# Swapping side chains on a nanobody against an antirestriction protein

The target is an antirestriction protein from Burkholderiaceae: MNEVNAVAVAVTSSVVPDRQREGFFPRHLGRYFLQGEGMMFDWARRLSVDYNGGSWTFFDLSNGGFFAAPDHHGNFHVEWNLNSFIGDLPAESFGIVVTLFALCHLAELTSDDAIIERFHLLREFALTHKDAAQIFRAID

The starting nanobody, numbered sequentially along its chain, is: QVQLVESGGALVQPGGSLRLSCAASGFTSSLYSARWYRQAPGKEREWVAGMLSFDGSTSYEDSVKGRFTISRDDARNTVYLQMNSLKPEDTAVYYCNVFRFGEYWGQGTQVTVSS

All structures and binding effects described here are predictions, not measurements.

## Step 1: F101L+G102D

What F101L+G102D does to predicted binding is strengthen it greatly. Both swaps sit in the binder's CDR3. Like the phenylalanine it replaces, Leu101 rests against the target's Arg21, Glu22 and Phe58 and makes a backbone hydrogen bond to Glu37. It loses a backbone bond to Arg21 but reaches the target's Phe25.

Gly102 only grazes the target, whereas Asp102 forms a salt bridge with its Arg21, lies against Ser55 and hydrogen-bonds to the backbone of Trp56. Nearby, the binder's Arg100 settles against the target's Phe33 and Glu37, and the binder's Leu52 meets Leu34. Better nonpolar fit and a new charge pair could both contribute. This variant becomes the parent, the best design so far, on which further swaps are made.

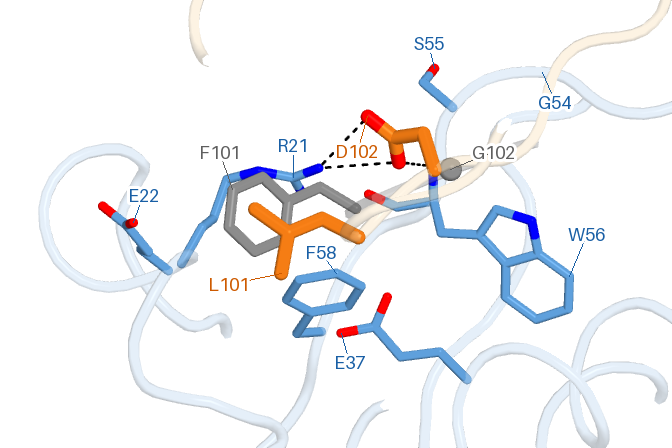
F101L+G102D near the target's Arg21, Glu22, Trp56 and Phe58, with old side chains in gray, new ones in orange and target residues in blue. Throughout, dashed lines are the polar contacts of just the one model drawn; the text follows the consensus of the predictions, so the two can differ.

## Step 2: D102W+E103W

As a result of D102W+E103W, predicted affinity falls sharply. In the parent, Asp102 pairs with the target's Arg21, while its CDR3 neighbor Glu103 lies against the target's Phe41, hydrogen-bonds to Tyr51 and bonds backbone to backbone with Gly54. The variant has no reliable pose, so its contacts are unknown. Trading both carboxylates for bulky rings plausibly removes polar anchors and crowds the loop. The parent stays.

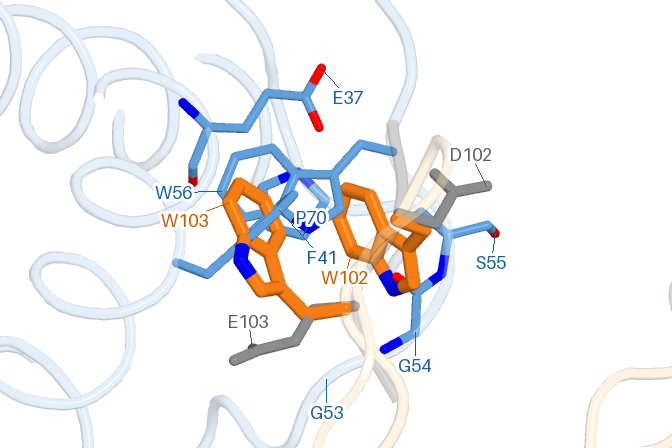
D102W+E103W overlaid on the parent's pose, near the target's Phe41, Gly54, Ser55 and Trp56.

## Step 3: L31Y+S33W

The L31Y+S33W variant is predicted to associate with the target more readily than the parent. In CDR1, Leu31 has no consistent contact and Ser33 only brushes the target's Leu34. Tyr31 now leans on the target's Phe33 and Leu34, and Trp33 also covers Leu34, while the binder's Leu52 and Phe54 lose hold of that leucine. The larger rings may cover this hydrophobic helix surface better, although neither can be credited alone. Both pass into the new parent.

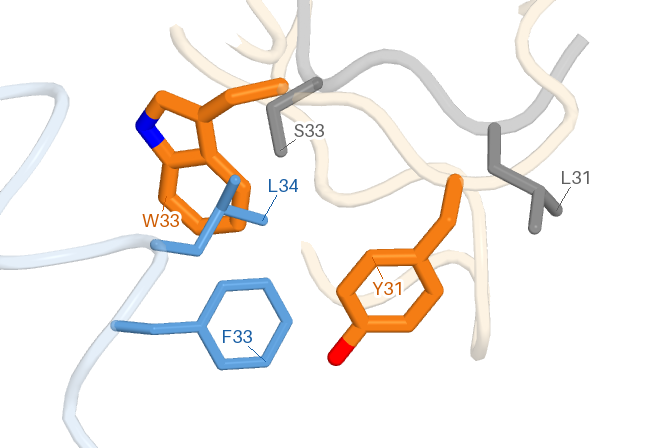
L31Y+S33W beside the target's Phe33 and Leu34.

## Step 4: W33V

The complex between the target and the W33V variant is modelled as tighter than the parent's. Valine keeps the contact with the target's Leu34 using a much smaller side chain, and the binder's framework residue Trp105 gains a contact with the target's Asn52. A compact hydrophobic group seems sufficient here, and it may let the nanobody seat more comfortably. Val33 is carried forward.

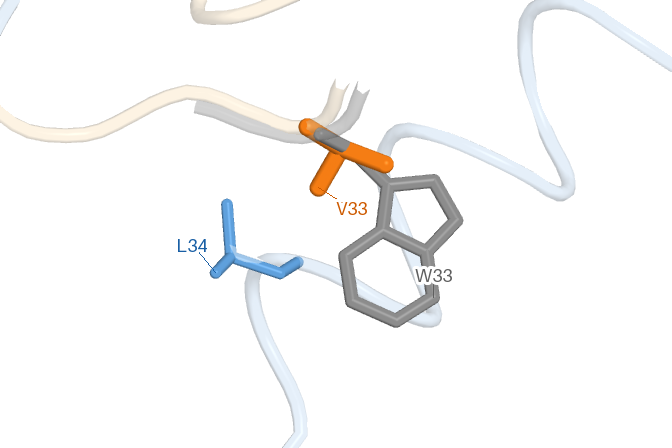
W33V beside the target's Leu34.

## Step 5: V33L+F99L

Built from the parent, the V33L+F99L variant is predicted to be by far the weaker binder. Leu33, though longer than valine, only skims the target's Leu34 and Gly38. In CDR3, Leu99 meets the same target residues as Phe99: Glu37, Gly38 and Phe41.

The binder's Leu52 and Phe54 return to Leu34 and its Tyr37 hydrogen-bonds to the target's Arg45, but Trp105 leaves Asn52. These shifts suggest a differently seated nanobody without showing which swap is responsible. Neither is kept.

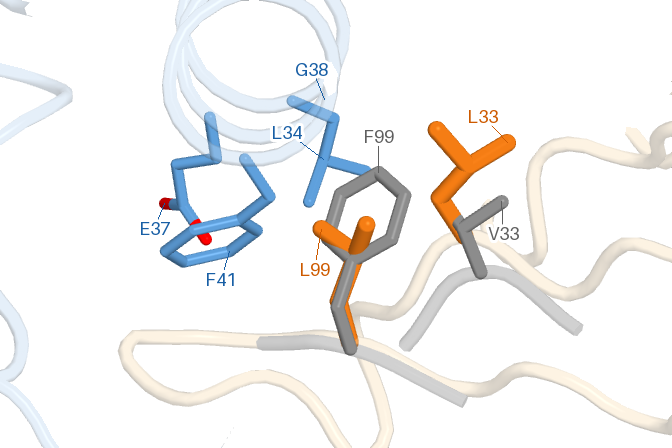
V33L+F99L near the target's Leu34, Glu37, Gly38 and Phe41.

## Step 6: L101F+E103N

What L101F+E103N does to computed binding is weaken it severely. The parent's Leu101 nestles by the target's Phe25 and Phe58, and its Glu103 bonds to Tyr51. No dependable pose emerges for the variant. Phenylalanine adds bulk, while the shorter, neutral asparagine may not reach the tyrosine, so either could be at fault. The parent is unchanged.

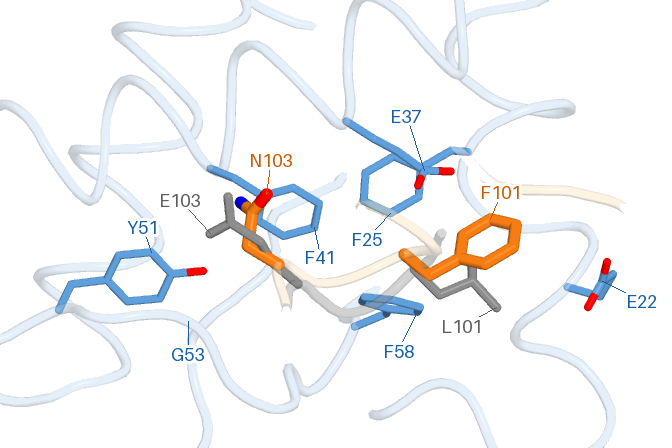
L101F+E103N overlaid on the parent's pose, near the target's Phe25, Phe41, Tyr51 and Phe58.

## Step 7: L101F

As a result of L101F alone, predicted affinity drops steeply. Phe101 retains leucine's contacts with the target's Arg21, Glu22, Phe25 and Phe58, along with the backbone bond to Glu37. The binder even gains a hydrogen bond from Tyr37 and a salt bridge from Glu103 to the target's Arg45.

The contacts do not explain the loss, though a flexible, branched side chain may fit here better than a rigid ring. Leu101 stays, and this single swap suggests that it contributes to the gain in step 1.

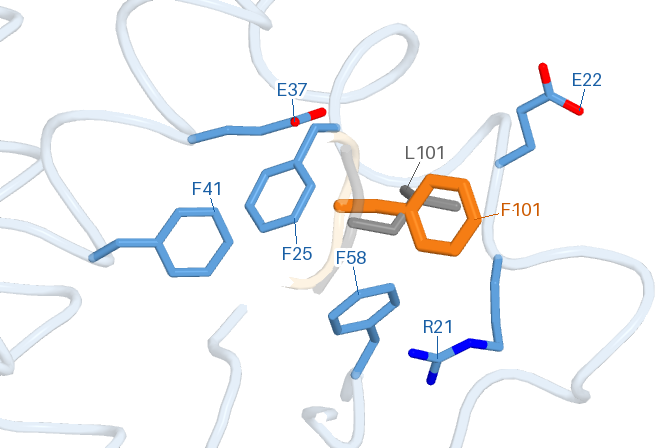
L101F among the target's Arg21, Glu22, Phe25 and Phe58.

## Step 8: R100N+D102S

The R100N+D102S variant is expected to associate far less readily than the parent. In CDR3, Arg100 forms a salt bridge with the target's Glu37 and a hydrogen bond to the backbone of Glu22, while Asp102 pairs with Arg21. The variant cannot be placed with confidence. Asparagine and serine are polar but neutral, so the loop presumably suffers from losing its charge pairing with the target. Both swaps are dropped.

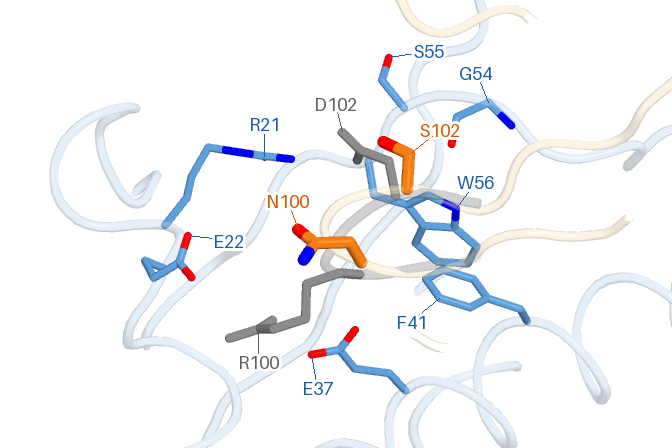
R100N+D102S overlaid on the parent's pose, near the target's Arg21, Glu22, Glu37 and Trp56.

## Step 9: F99K+E103F

The complex with the F99K+E103F variant is predicted to be much looser than the parent's. The binder's Phe99 and Glu103 both touch the target's Phe41, and their replacements yield no trustworthy pose. Lysine puts a charge where a ring covers the helix, and phenylalanine cannot make glutamate's side-chain hydrogen bonds. Either mismatch could matter, and the parent stands.

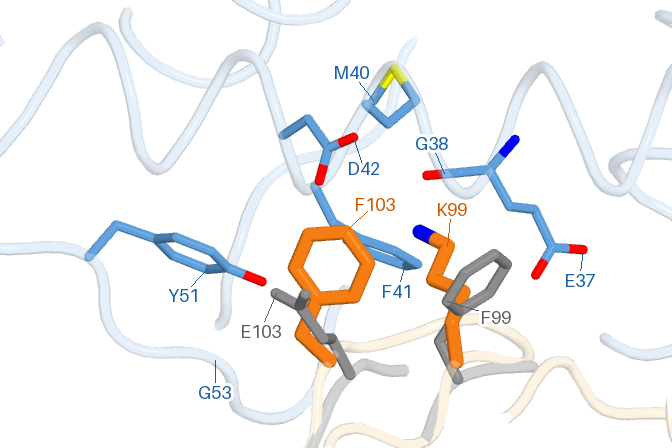
F99K+E103F overlaid on the parent's pose, near the target's Glu37, Gly38, Phe41 and Tyr51.

## Step 10: F99L+L101F

Made from the parent, the F99L+L101F variant is much the weaker binder in the prediction. It exchanges the ring lying over the target's Gly38 and Phe41 with the leucine next to Phe25 and Phe58, and its pose is uncertain. The loop's composition is identical, which suggests that shape at each site matters more than overall hydrophobicity. The exchange is not kept.

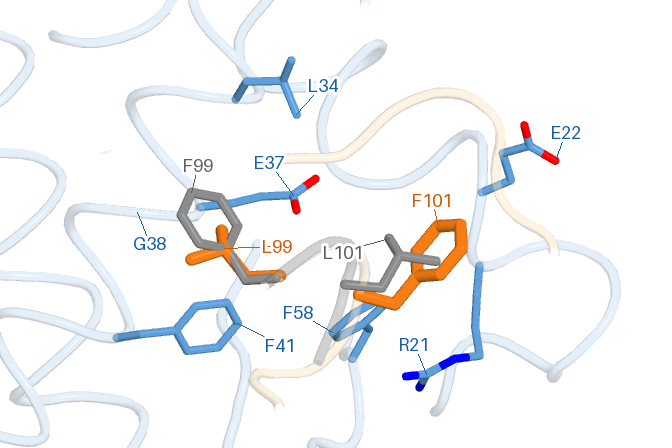
F99L+L101F near the target's Glu37, Gly38, Phe41 and Phe58.

## Step 11: L52M

What L52M does to predicted binding is leave it about as it is. In CDR2, Leu52 makes only glancing contact with the target's Leu34, and Met52 is just as marginal against the target's Gln35. A conservative swap at the rim probably has little to gain or lose. The parent keeps Leu52.

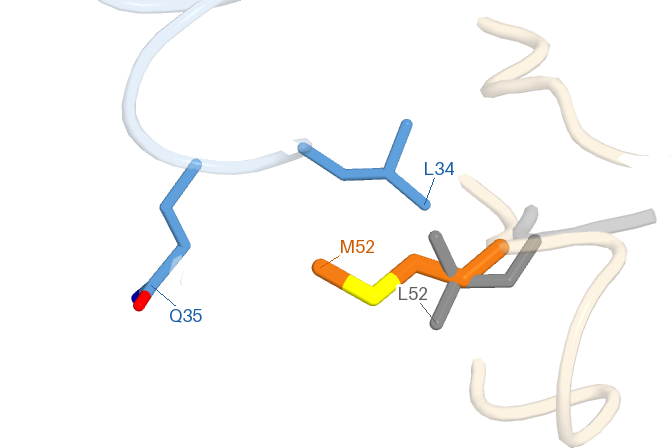
L52M near the target's Leu34 and Gln35.

## Step 12: R100N

As a result of R100N alone, computed affinity decreases sharply. Arg100 lies along the target's Phe33 and Glu37, pairs with the Glu37 carboxylate and bonds to the backbone of Glu22. With asparagine, no convincing pose is found. The short amide has neither arginine's reach nor its charge, and this swap could account for the loss in step 8 by itself. Arg100 stays.

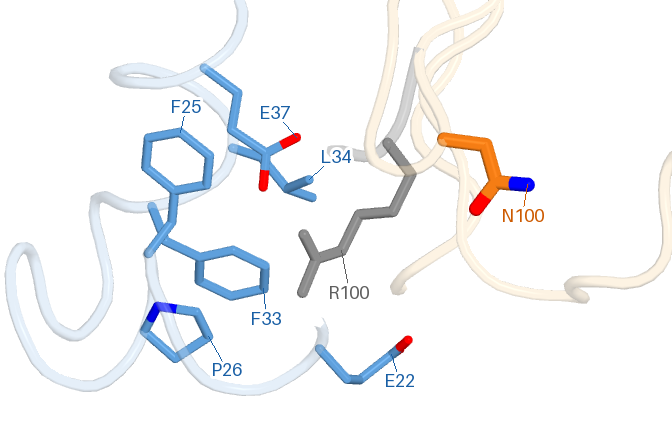
R100N overlaid on the parent's pose, near the target's Glu22, Phe33 and Glu37.

## Step 13: R100K+E103K

The R100K+E103K variant is predicted to associate much less readily than the parent. Lys100 keeps a positive charge for the target's Glu37 but lacks arginine's flat, hydrogen-bonding guanidinium group. Lys103 removes a like-charge approach to the target's Asp42, but may disturb the bond to Tyr51 and be repelled by Arg45. With an unresolved pose and two swaps, the cause remains open. Neither lysine is kept.

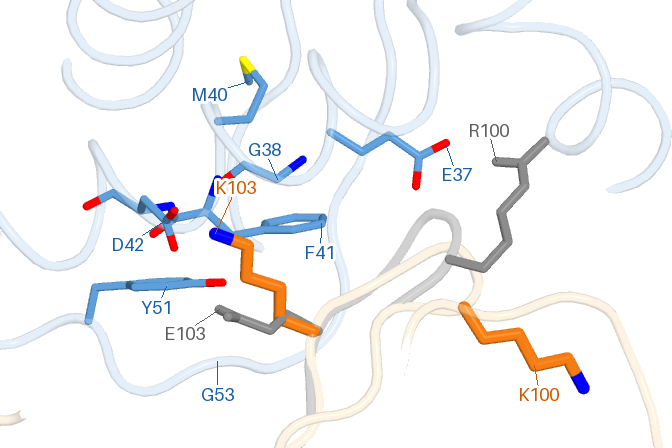
R100K+E103K overlaid on the parent's pose, near the target's Glu37, Phe41, Asp42 and Tyr51.

## Step 14: R100N+L101Y

The complex with the R100N+L101Y variant is modelled as far less tight than the parent's, and its geometry is unreliable. Asn100 again gives up the charge that pairs with the target's Glu37, while Tyr101 brings a ring and a hydroxyl to leucine's place by Phe25 and Phe58. Because R100N is so costly alone, this step says little about tyrosine. The parent remains.

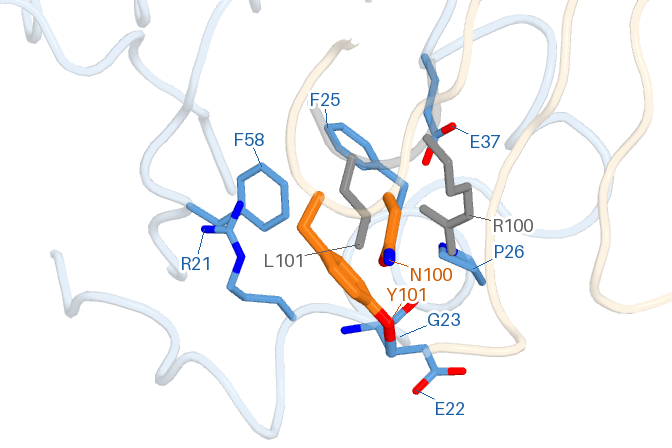
R100N+L101Y near the target's Arg21, Glu22, Phe25, Glu37 and Phe58.

## Step 15: F99L

Derived from the parent, the F99L variant is predicted to be a much weaker binder. Leu99 still meets the target's Glu37, Gly38 and Phe41. The binder's Tyr37 and Glu103 gain bonds to the target's Arg45, and Glu103 reaches Gly53, while Trp105 loses Asn52.

These contacts do not clearly explain so large a drop. A flat ring may cover the helix surface left open by Gly38 better than leucine can. Phe99 stays, and since its loss could explain step 5, the effect of V33L remains unknown.

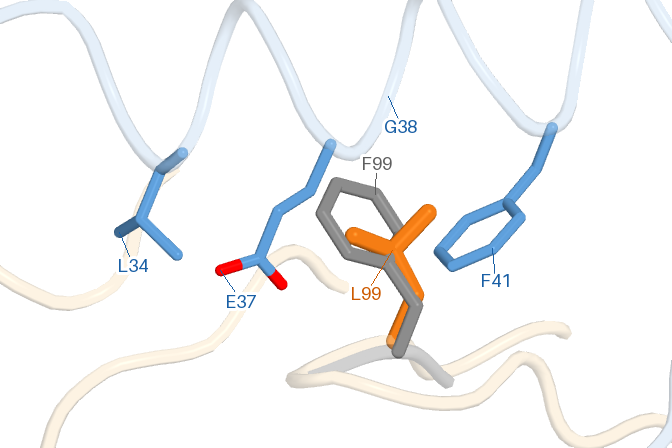
F99L against the target's Glu37, Gly38 and Phe41.

## Step 16: L101F+D102G

What L101F+D102G does to predicted binding is weaken it greatly. It restores the starting CDR3. Phe101 regains its backbone bond to the target's Arg21 but loses Phe25, and Gly102 gives up the salt bridge to Arg21 and the bond to Trp56. The binder's Arg100 lies less closely against Glu37 and Trp105 leaves Asn52, although Glu103 pairs with Arg45. The CDR1 swaps apparently cannot make up for the reversal, so the parent is retained.

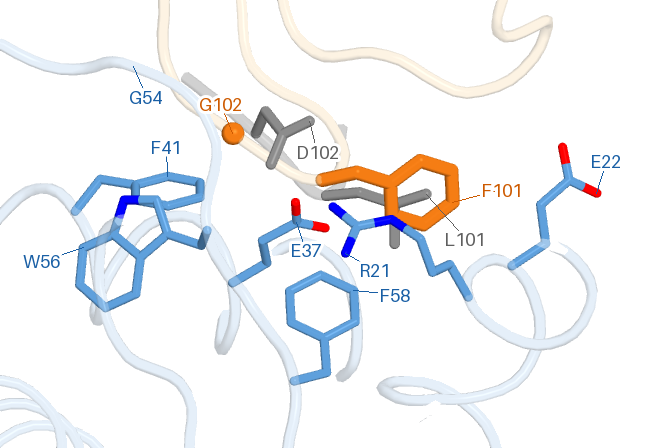
L101F+D102G near the target's Arg21, Glu22, Trp56 and Phe58.

## Step 17: L101D+E103Y

As a result of L101D+E103Y, expected affinity falls steeply. Asp101 replaces the leucine beside the target's Phe25 and Phe58, and Tyr103 replaces the glutamate bonded to Tyr51. No pose is well supported. Aspartate would bring negative charge into a partly nonpolar site flanked by the target's Glu22 and Glu37, and tyrosine may be too bulky. Neither is carried forward.

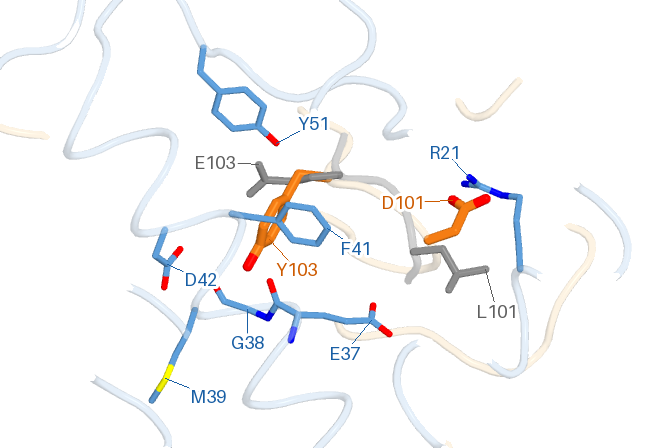
L101D+E103Y overlaid on the parent's pose, near the target's Arg21, Glu37, Phe41 and Tyr51.

## The resulting design

The best design is the one from step 4, which differs from the start by L31Y+S33V+F101L+G102D. It is predicted to bind far better than the starting nanobody, with a confidently modelled interface.

Its sequence is: QVQLVESGGALVQPGGSLRLSCAASGFTSSYYVARWYRQAPGKEREWVAGMLSFDGSTSYEDSVKGRFTISRDDARNTVYLQMNSLKPEDTAVYYCNVFRLDEYWGQGTQVTVSS

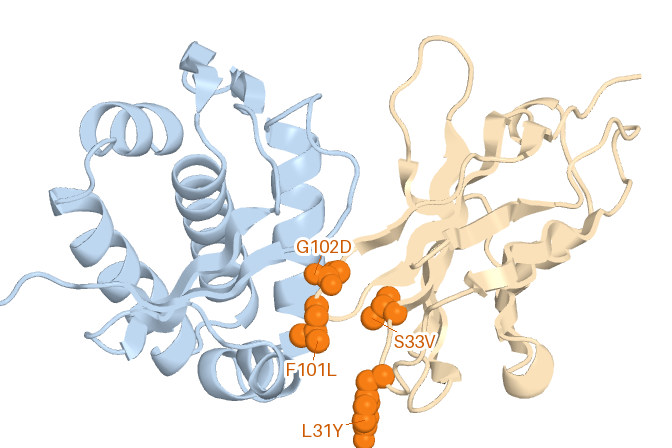
The whole final complex, with the target in pale blue, the binder in pale orange and side chains that differ from the start as orange spheres.

## What this target wants from a binder

The predictions favor an interface carried by binder positions 99 to 103. Single swaps support aromatic Phe99 over the target's Gly38 and Phe41, long, positive Arg100 at Glu37, and aliphatic Leu101 beside Phe25 and Phe58. They also favor Asp102 facing the target's Arg21 and Glu103 bonded to Tyr51, although neither position is changed alone.

Outside CDR3, compact Val33 is preferred to tryptophan against the target's Leu34. The binder's Arg35 pairs with Asp42, and its Trp105 rests against Arg45 and Asn52. Tyr31 is retained without a clear contact in the final model, and position 52 accepts leucine or methionine.

The predictions argue against leucine at 99, asparagine at 100, phenylalanine at 101, and combinations that replace the acids at 102 or 103. Extra contacts are not enough to justify a swap, since several variants gain bonds to the target's Arg45 yet are predicted to bind far more weakly.